# Design review: a minibinder against a DUF4410 domain-containing protein

The binder covered a surface of loops and neighbouring strands on a DUF4410 domain-containing protein from Pseudomonadota. One target loop presented a phenylalanine and a tryptophan, another a proline and an isoleucine, and charged side chains lay around them.

Target sequence: MMSSIRIALTLTSLLLLGGCTYHQIASPTTYEMVAIPGFSVGGSVSLINTRTSSEDALYLSSAGRKFYGNLTQWTDTAIAIARRELEKRHATIEPGATKSLGLAITSTRATEGFWGFSVFTTLKVKTGDGYTKAYTGEGSSPIATRAPDAAIMESVAAMFRDQKIVDYLTQ

Starting binder, a helical design of 83 residues: GYDEQDYENFKIVLLEKLYPVLKEGDYDKAKKFIKYMLKRSAAHSKEFLEAFKKAVIDFIKENPEVVSDEMREFFLKEVEKAQ

Computed backbone of the complex, before any changes:
């Protein structure tokens, strides 16, 4: 009993003392993307991470804890999701393809509630023919470290709901 | 296996949100919280649900002063049912 209490108090104190800092590595969601149009991609597409910075972005401060994300890594996660969806639509993902999407997550933020956390991410997209647009995705999770994954997926889904993106990919 | 970081964050969430609810005696809210968290965790993945289940079991063991016998039985039953 006393040893367990001392261990628990020590762990809590370390979390509070350090202002516990989390560096979240985003992962592609394991569930299917929904509510995007059916289309088939002709040929090859290149997916390019256009971020040049490795800086972490603070997306949440909660009860003395700070949560950061490496937006270059989060963009790699967005690319993994986009690749998965394009391959379902018969694309070959290939570096140097003439059709291209340049992707960069440019910002992220979160809100906290009793029932969970919501994260908003903004994904900037540039097509090989010069069309540029930003898409904001909102995701949620019971824990702060997993809400980004859902938000990233929703930002990619918002990209695929843009008819100009679909038209570019299907040409 | 589950991700250890997910487990640790679930433990923190239980201490920050469930513990005060139990301490105040709002048992209906505590029951709703556990059922909701199980549902949301299961929808994410099997491993995510495992992490949450483990965190609940450990919360019951580590915080007996706020977990009545009735609430312990409810939490364990819901944990066992969830998939």
């Amino acid at each position: 009993m006393m040893s367990s209490i001392r261990i628990a108090l020590t762990l809590t104190s370390l979390l509070l003392l350090g202002g516990c800092t989390y560096h979240q590595i985003a992962s592609p969601t394991t569930y299917e993307m929904v509510a995007i149009p059916g289309f088939s991609v002709g040929g090859s597409v290149s997916l390019i991470n256009t971020r040049t910075s490795s800086e972490d972005a603070l997306y949440l401060s909660s009860a003395g804890r700070k949560f950061y994300g490496n937006l270059t890594q989060w963009t790699d996660t967005a690319i993994a999701i986009a690749r998965r969806e394009l391959e379902k639509r018969h694309a070959t993902i290939e570096p140097g393809a003439t059709k291209s999407l340049g992707l960069a997550i440019t910002s992220t933020r979160a809100t906290e509630g009793f029932w969970g956390f919501s994260v908003f991410t903004t994904l900037k997209v540039k097509t090989g023919d010069g069309y540029t647009k930003a898409y904001t995705g909102e995701g949620s999770s019971p824990i702060a470290t997993r809400a980004p994954d859902a938000a990233i997926m929703e930002s990619v889904a918002a990209m695929f709901r843009d008819q100009k993106i679909v038209d570019y990919l299907t040409q | 296996g589950y991700d250890e970081q997910d487990y640790e964050n679930f433990k923190i969430v239980l201490l920050e949100k469930l513990y005060p609810v139990l301490k105040e005696g709002d048992y209906d809210k505590a029951k709703k919280f556990i059922k909701y968290m199980l549902k949301r965790s299961a929808a994410h993945s099997k491993e995510f649900l495992e992490a949450f289940k483990k965190a609940v079991i450990d919360f019951i063991k580590e915080n007996p002063e706020v977990v009545s016998d009735e609430m312990r039985e409810f939490f364990l039953k819901e944990v066992e049912k969830a998939q």

All structures and outcomes described here were predicted by computation, and none was measured. Each candidate was made from the best design so far, called the reference, and compared with it.

## Tyr36→Phe

Tyr36→Phe, in the binder's second helix, ranked about level with the reference and was not kept. Either ring rested against target Trp115, suggesting that the hydroxyl added little.

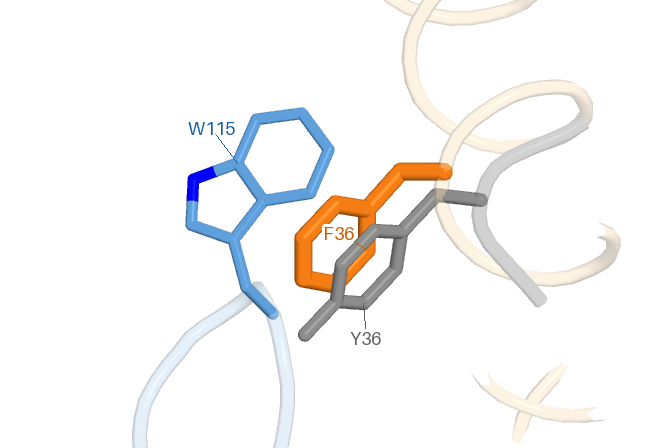
Tyr36→Phe beside target Trp115, with the old side chain gray, the new one orange and target residues blue. Here and below, any dashes link polar atoms that lie close in one sampled model; the text goes by what most predictions agree on, which may be fewer bonds.

## Phe10→Gly

Phe10→Gly, in the first helix, was predicted to be severely damaging. Phenylalanine had packed against target Ile143, which glycine hardly reached. New contacts from binder Val13, Met37 and His44 did not compensate. Losing nonpolar bulk probably hurt, as may glycine's tendency to destabilize helices.

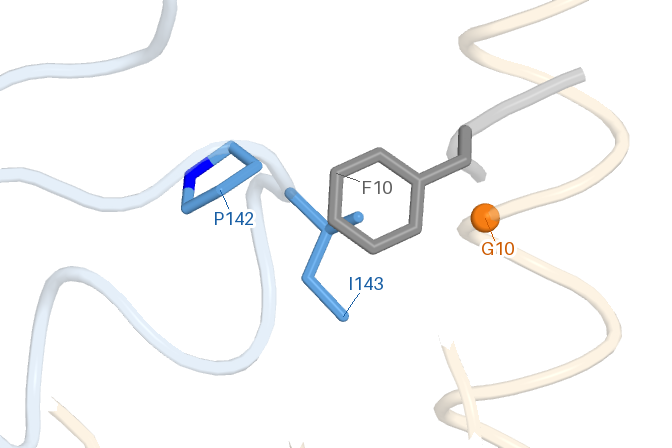
Phe10→Gly with target Pro142 and Ile143.

## Ser45→Ala

The candidate carrying Ser45→Ala, in a binder loop, ranked far worse. Serine had only grazed target Thr30, and alanine made no lasting contact, so the interface did not explain a loss this large.

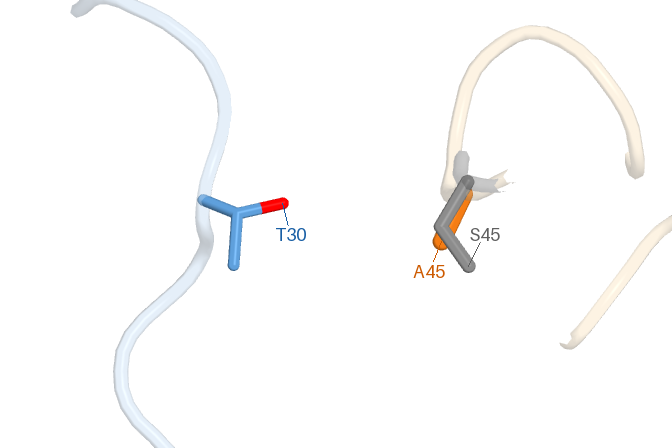
Ser45→Ala with target Thr30.

## Val21→Ile

With Val21→Ile in the first helix, the design ranked worse. Both side chains lay against target Phe114, while binder Ile12 and Tyr19 gained contacts with Leu14 and Ile7, respectively, near the target's amino terminus. The extra carbon may have fitted poorly, but the contacts gave no clear cause.

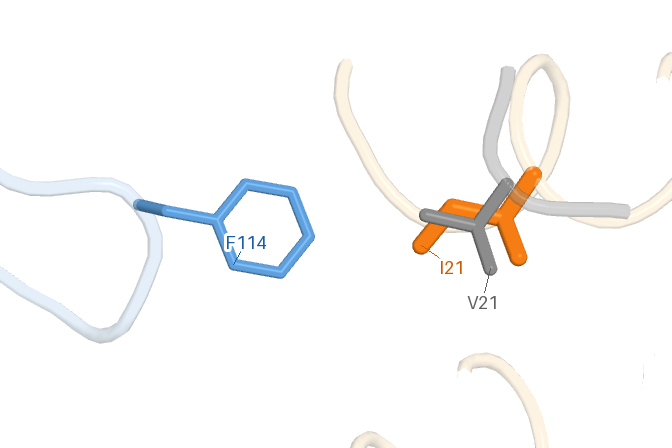
Val21→Ile with target Phe114.

## Lys32→Ser

Lys32→Ser, in the second helix, was predicted to be tolerated, and the reference stood. Both residues merely brushed target Trp115, so the long, charged side chain appeared dispensable.

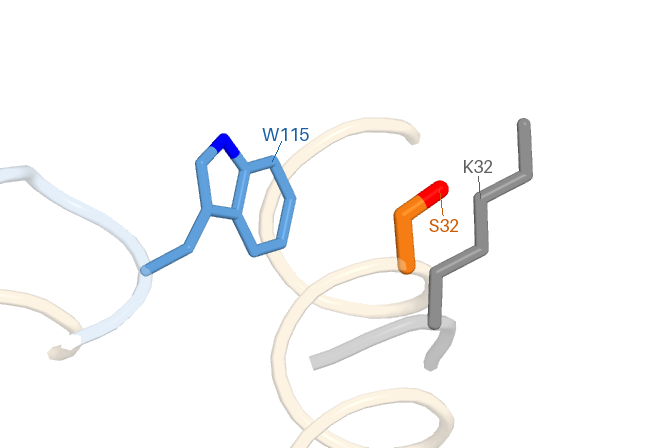
Lys32→Ser with target Trp115.

## Phe10→Leu

The first-helix mutation Phe10→Leu ranked worse. Leucine still met target Ile143, and binder His44 gained contact with target Arg146. Together with the larger loss for glycine, this suggested that a smaller hydrophobic side chain only partly replaced the aromatic ring.

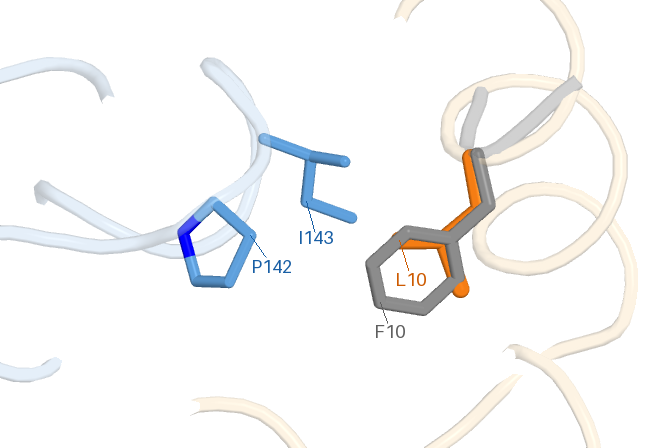
Phe10→Leu with target Pro142 and Ile143, the old binder superimposed on the new pose.

## Lys17→Leu

Lys17→Leu, also in the first helix, ranked far worse. Lysine had formed a salt bridge with target Glu112, hydrogen-bonded to the Gly113 backbone and leaned on Phe114. The candidate could not be placed reliably on the target, leaving its contacts unknown. Leucine offered a nonpolar surface but no charged tip, a plausible cause of the drop.

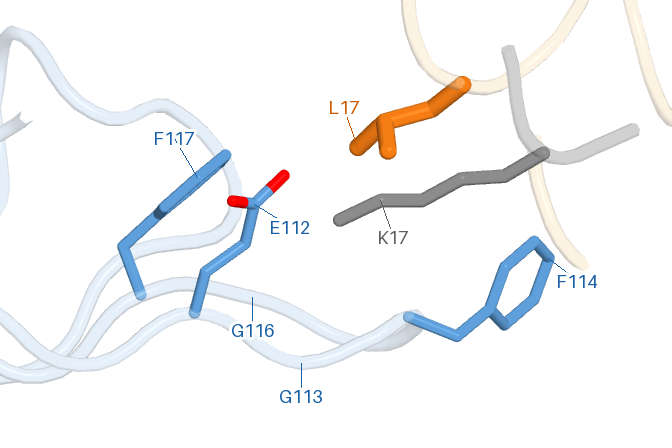
Lys17→Leu with target Glu112, Gly113, Phe114, Gly116 and Phe117.

## Asp6→Ser, Phe10→Met and His44→Leu

Combining Asp6→Ser and Phe10→Met in the first helix with His44→Leu in the second was predicted to be severely damaging. In the reference, Asp6 had paired with target Arg146 and, like Phe10, contacted target Ile143, while His44 skimmed target Thr30, Tyr31 and Arg146. The new arrangement was too uncertain to interpret. Removing the acid or the ring could have contributed, but the mutations could not be judged separately.

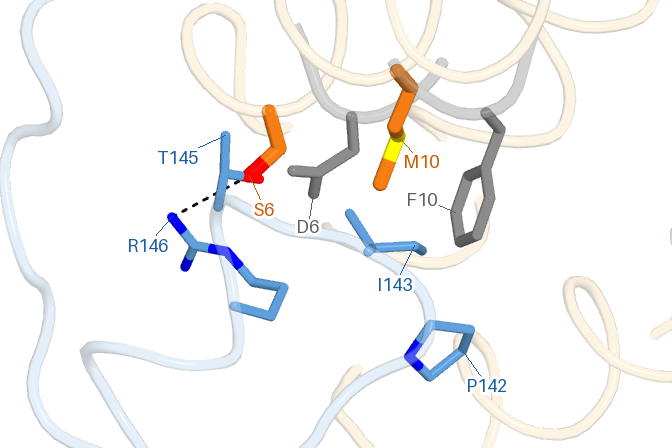
Asp6→Ser and Phe10→Met with target Pro142, Ile143, Thr145 and Arg146.

## Val13→Glu

Val13→Glu, in the first helix, ranked better and replaced the starting design as the reference. Valine had made only glancing contact with target Phe117, Pro142 and Ile143. Glutamate packed against Phe117 and formed a salt bridge with target Arg65, although it approached the like charge of target Glu112.

Binder Glu16 gave up its own bridge to Arg65 and its closeness to Glu112, settling against target Ala63, and binder Asn9 gained a hydrogen bond to Arg65. This rearranged polar network may have accounted for the gain.

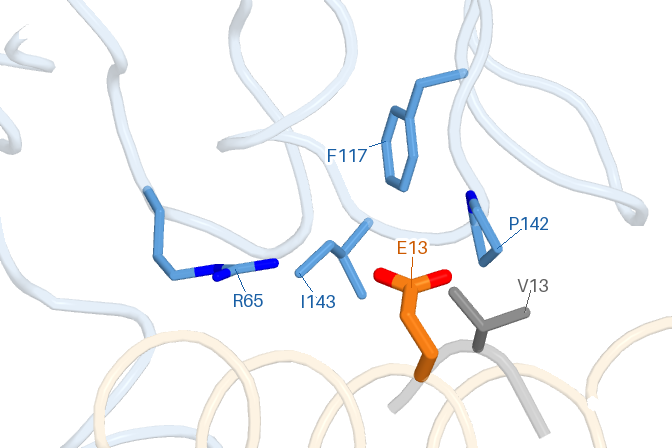
Val13→Glu with target Arg65, Phe117, Pro142 and Ile143.

## Asn9→Gln

Asn9→Gln, a turn earlier in that helix, was predicted to be advantageous and was carried forward alongside Glu13. Glutamine preserved the hydrogen bond to target Arg65 and the contact with Ile143, and it added a hydrogen bond to target Tyr22 and packing against Thr145. The extra methylene probably let the amide reach further across the surface.

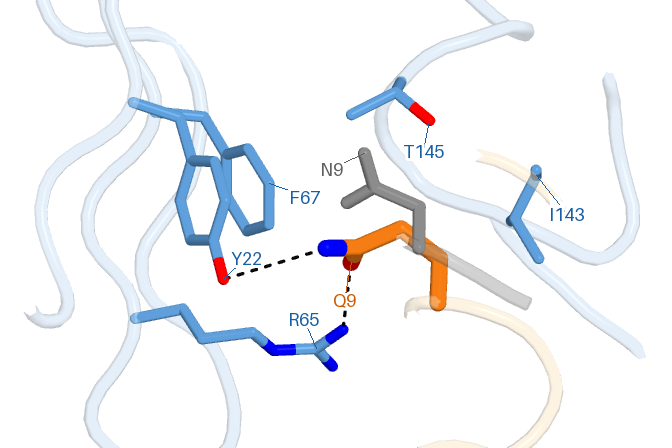
Asn9→Gln with target Tyr22, Arg65, Phe67, Ile143 and Thr145.

## Lys17→Arg

Lys17→Arg left the ranking essentially unchanged, so lysine stayed. Arginine retained the salt bridge to target Glu112 and the packing against Phe114, but not the hydrogen bond to the Gly113 backbone. Binder Asp6 gained packing against target Arg146, and binder Glu13 no longer sat close to Glu112. Set beside the leucine result, this suggested that positive charge mattered more than the backbone bond.

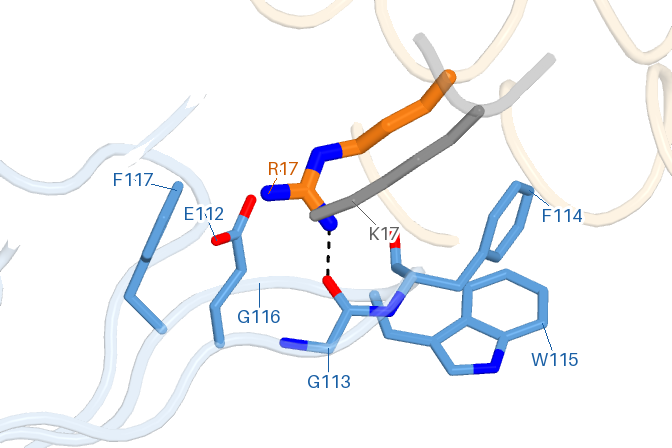
Lys17→Arg with the target stretch from Glu112 to Phe117.

## Lys29→Gly, Ser41→Asp and Glu65→Arg

A candidate with Lys29→Gly and Ser41→Asp in the second helix and Glu65→Arg in a loop ranked worse. Position 29 lost its contact with target Phe114, and position 65 its faint one with target Arg6. Asp41 reached target Ser140, but binder Arg40 lost its hydrogen bond to that residue's backbone and its packing against target Pro142.

Added contacts, from binder Asp6 to target Arg146 and binder Gln9 to target Phe67, did not rescue the design. Either the helical glycine or the disturbance of Arg40 could have been costly, though neither was isolated.

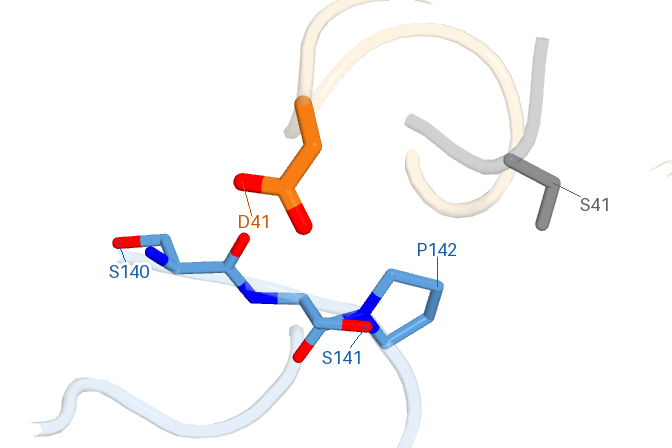
Ser41→Asp with target Ser140, Ser141 and Pro142, the old binder superimposed on the new pose.

## Glu65→Ser

The loop mutation Glu65→Ser was predicted to be tolerated and was not adopted. Glutamate's marginal contact with target Arg6 disappeared, apparently at little cost.

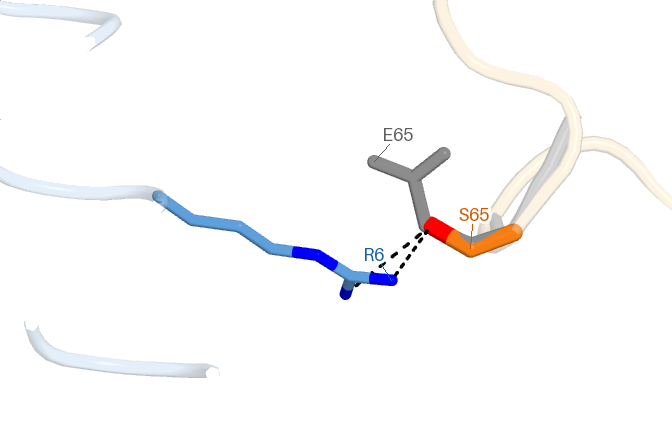
Glu65→Ser with target Arg6, the old binder overlaid on the new pose.

## Phe33→Tyr

Phe33→Tyr, in the second helix, ranked on a par with the reference, which was retained. Both rings packed against target Phe114 and Trp115. As at binder position 36, a hydroxyl seemed to make little difference to the aromatic contact.

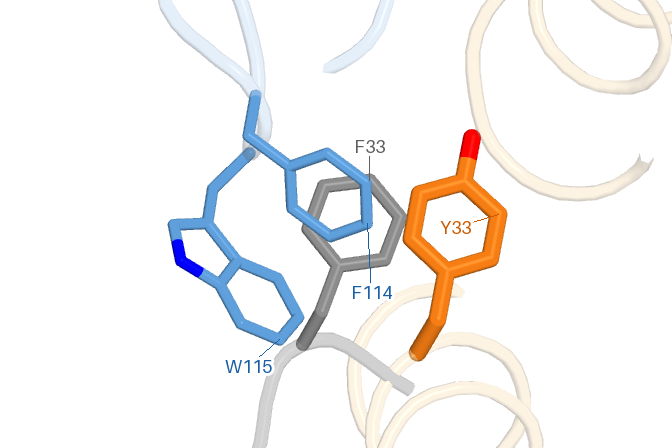
Phe33→Tyr with target Phe114 and Trp115.

## Glu62→Asp

Glu62→Asp, in the third helix, was predicted to be neutral and was not carried forward. The backbone of Glu62 had hydrogen-bonded to target Arg6, whereas aspartate had no persistent target partner. That bond therefore looked peripheral.

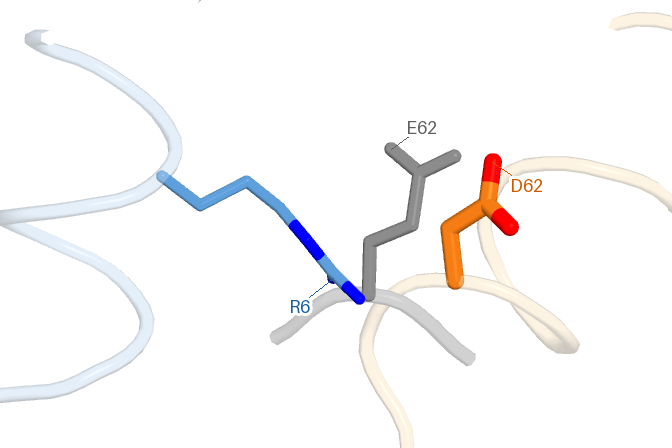
Glu62→Asp with target Arg6.

## Glu13→Val, Met37→Leu and Phe48→Ile

Together, Glu13→Val, Met37→Leu and Phe48→Ile, in the first, second and third helices respectively, ranked better and gave a new reference. Leu37 kept methionine's contact with target Pro142. Ile48 stayed against target Arg146 but no longer reached Pro142 or Ile143, and binder Asp6 gained packing against Arg146.

Restoring Val13 removed that position's salt bridge to target Arg65 and its like-charge approach to Glu112, leaving only light nonpolar contacts. Binder Glu16 resumed both interactions and left target Ala63, while binder Gln9 lost its hydrogen bond to Arg65. Since glutamate had earlier outranked valine, the gain may have come from repacking at positions 37 and 48, but no mutation could be credited individually.

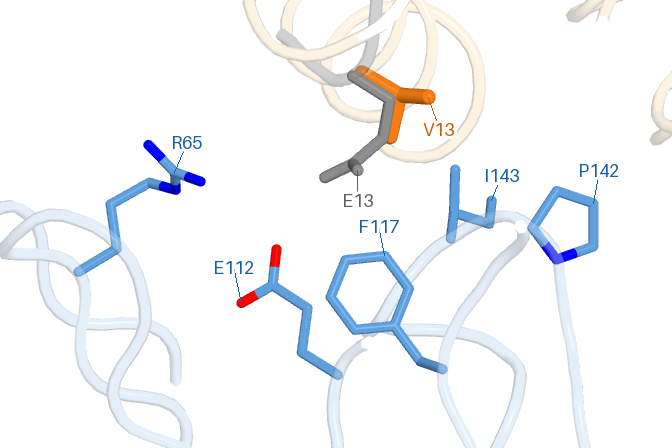
Glu13→Val with target Arg65, Glu112, Phe117, Pro142 and Ile143.

## The design with Asn9→Gln, Met37→Leu and Phe48→Ile

Best design overall: GYDEQDYEQFKIVLLEKLYPVLKEGDYDKAKKFIKYLLKRSAAHSKEILEAFKKAVIDFIKENPEVVSDEMREFFLKEVEKAQ

This design ranked far better than the start, and its interface was predicted with confidence. Binder Gln9 lay against target Ile143 and Thr145, although its earlier hydrogen bond to Tyr22 was not evident. Binder Gln5 also contacted Thr145, and binder His44 hydrogen-bonded to target Ser141 and the backbone of Ser140.

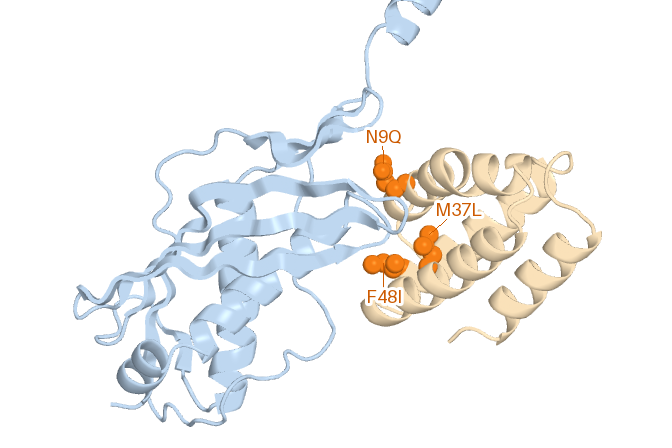
The whole final complex, with the target pale blue, the binder pale orange and side chains that differ from the start as orange spheres.

## What the predictions favored

The predictions favored nonpolar cover for both hydrophobic target loops. At target Pro142 and Ile143, that meant phenylalanine at binder position 10, with Leu37 and the nearby Ile48 supported only as part of a combination. At target Phe114 and Trp115, either phenylalanine or tyrosine served at binder positions 33 and 36, and valine was preferred to isoleucine at 21.

Around those patches, they favored a long, positive side chain at position 17 facing target Glu112, and glutamine over asparagine at 9. Every reference also offered an acid to target Arg65, from position 13 or 16. The best design retained Asp3 and Asp6 against target Arg146 and Arg40 against target Ser140, though none of these was tested alone.

The mutations to avoid were those that shrank Phe10, made position 17 nonpolar or replaced Ser45 with alanine, along with the combinations tried at positions 6, 10 and 44 and at 29, 41 and 65. Positions 32, 62 and 65 accepted the single substitutions tried, without predicted benefit.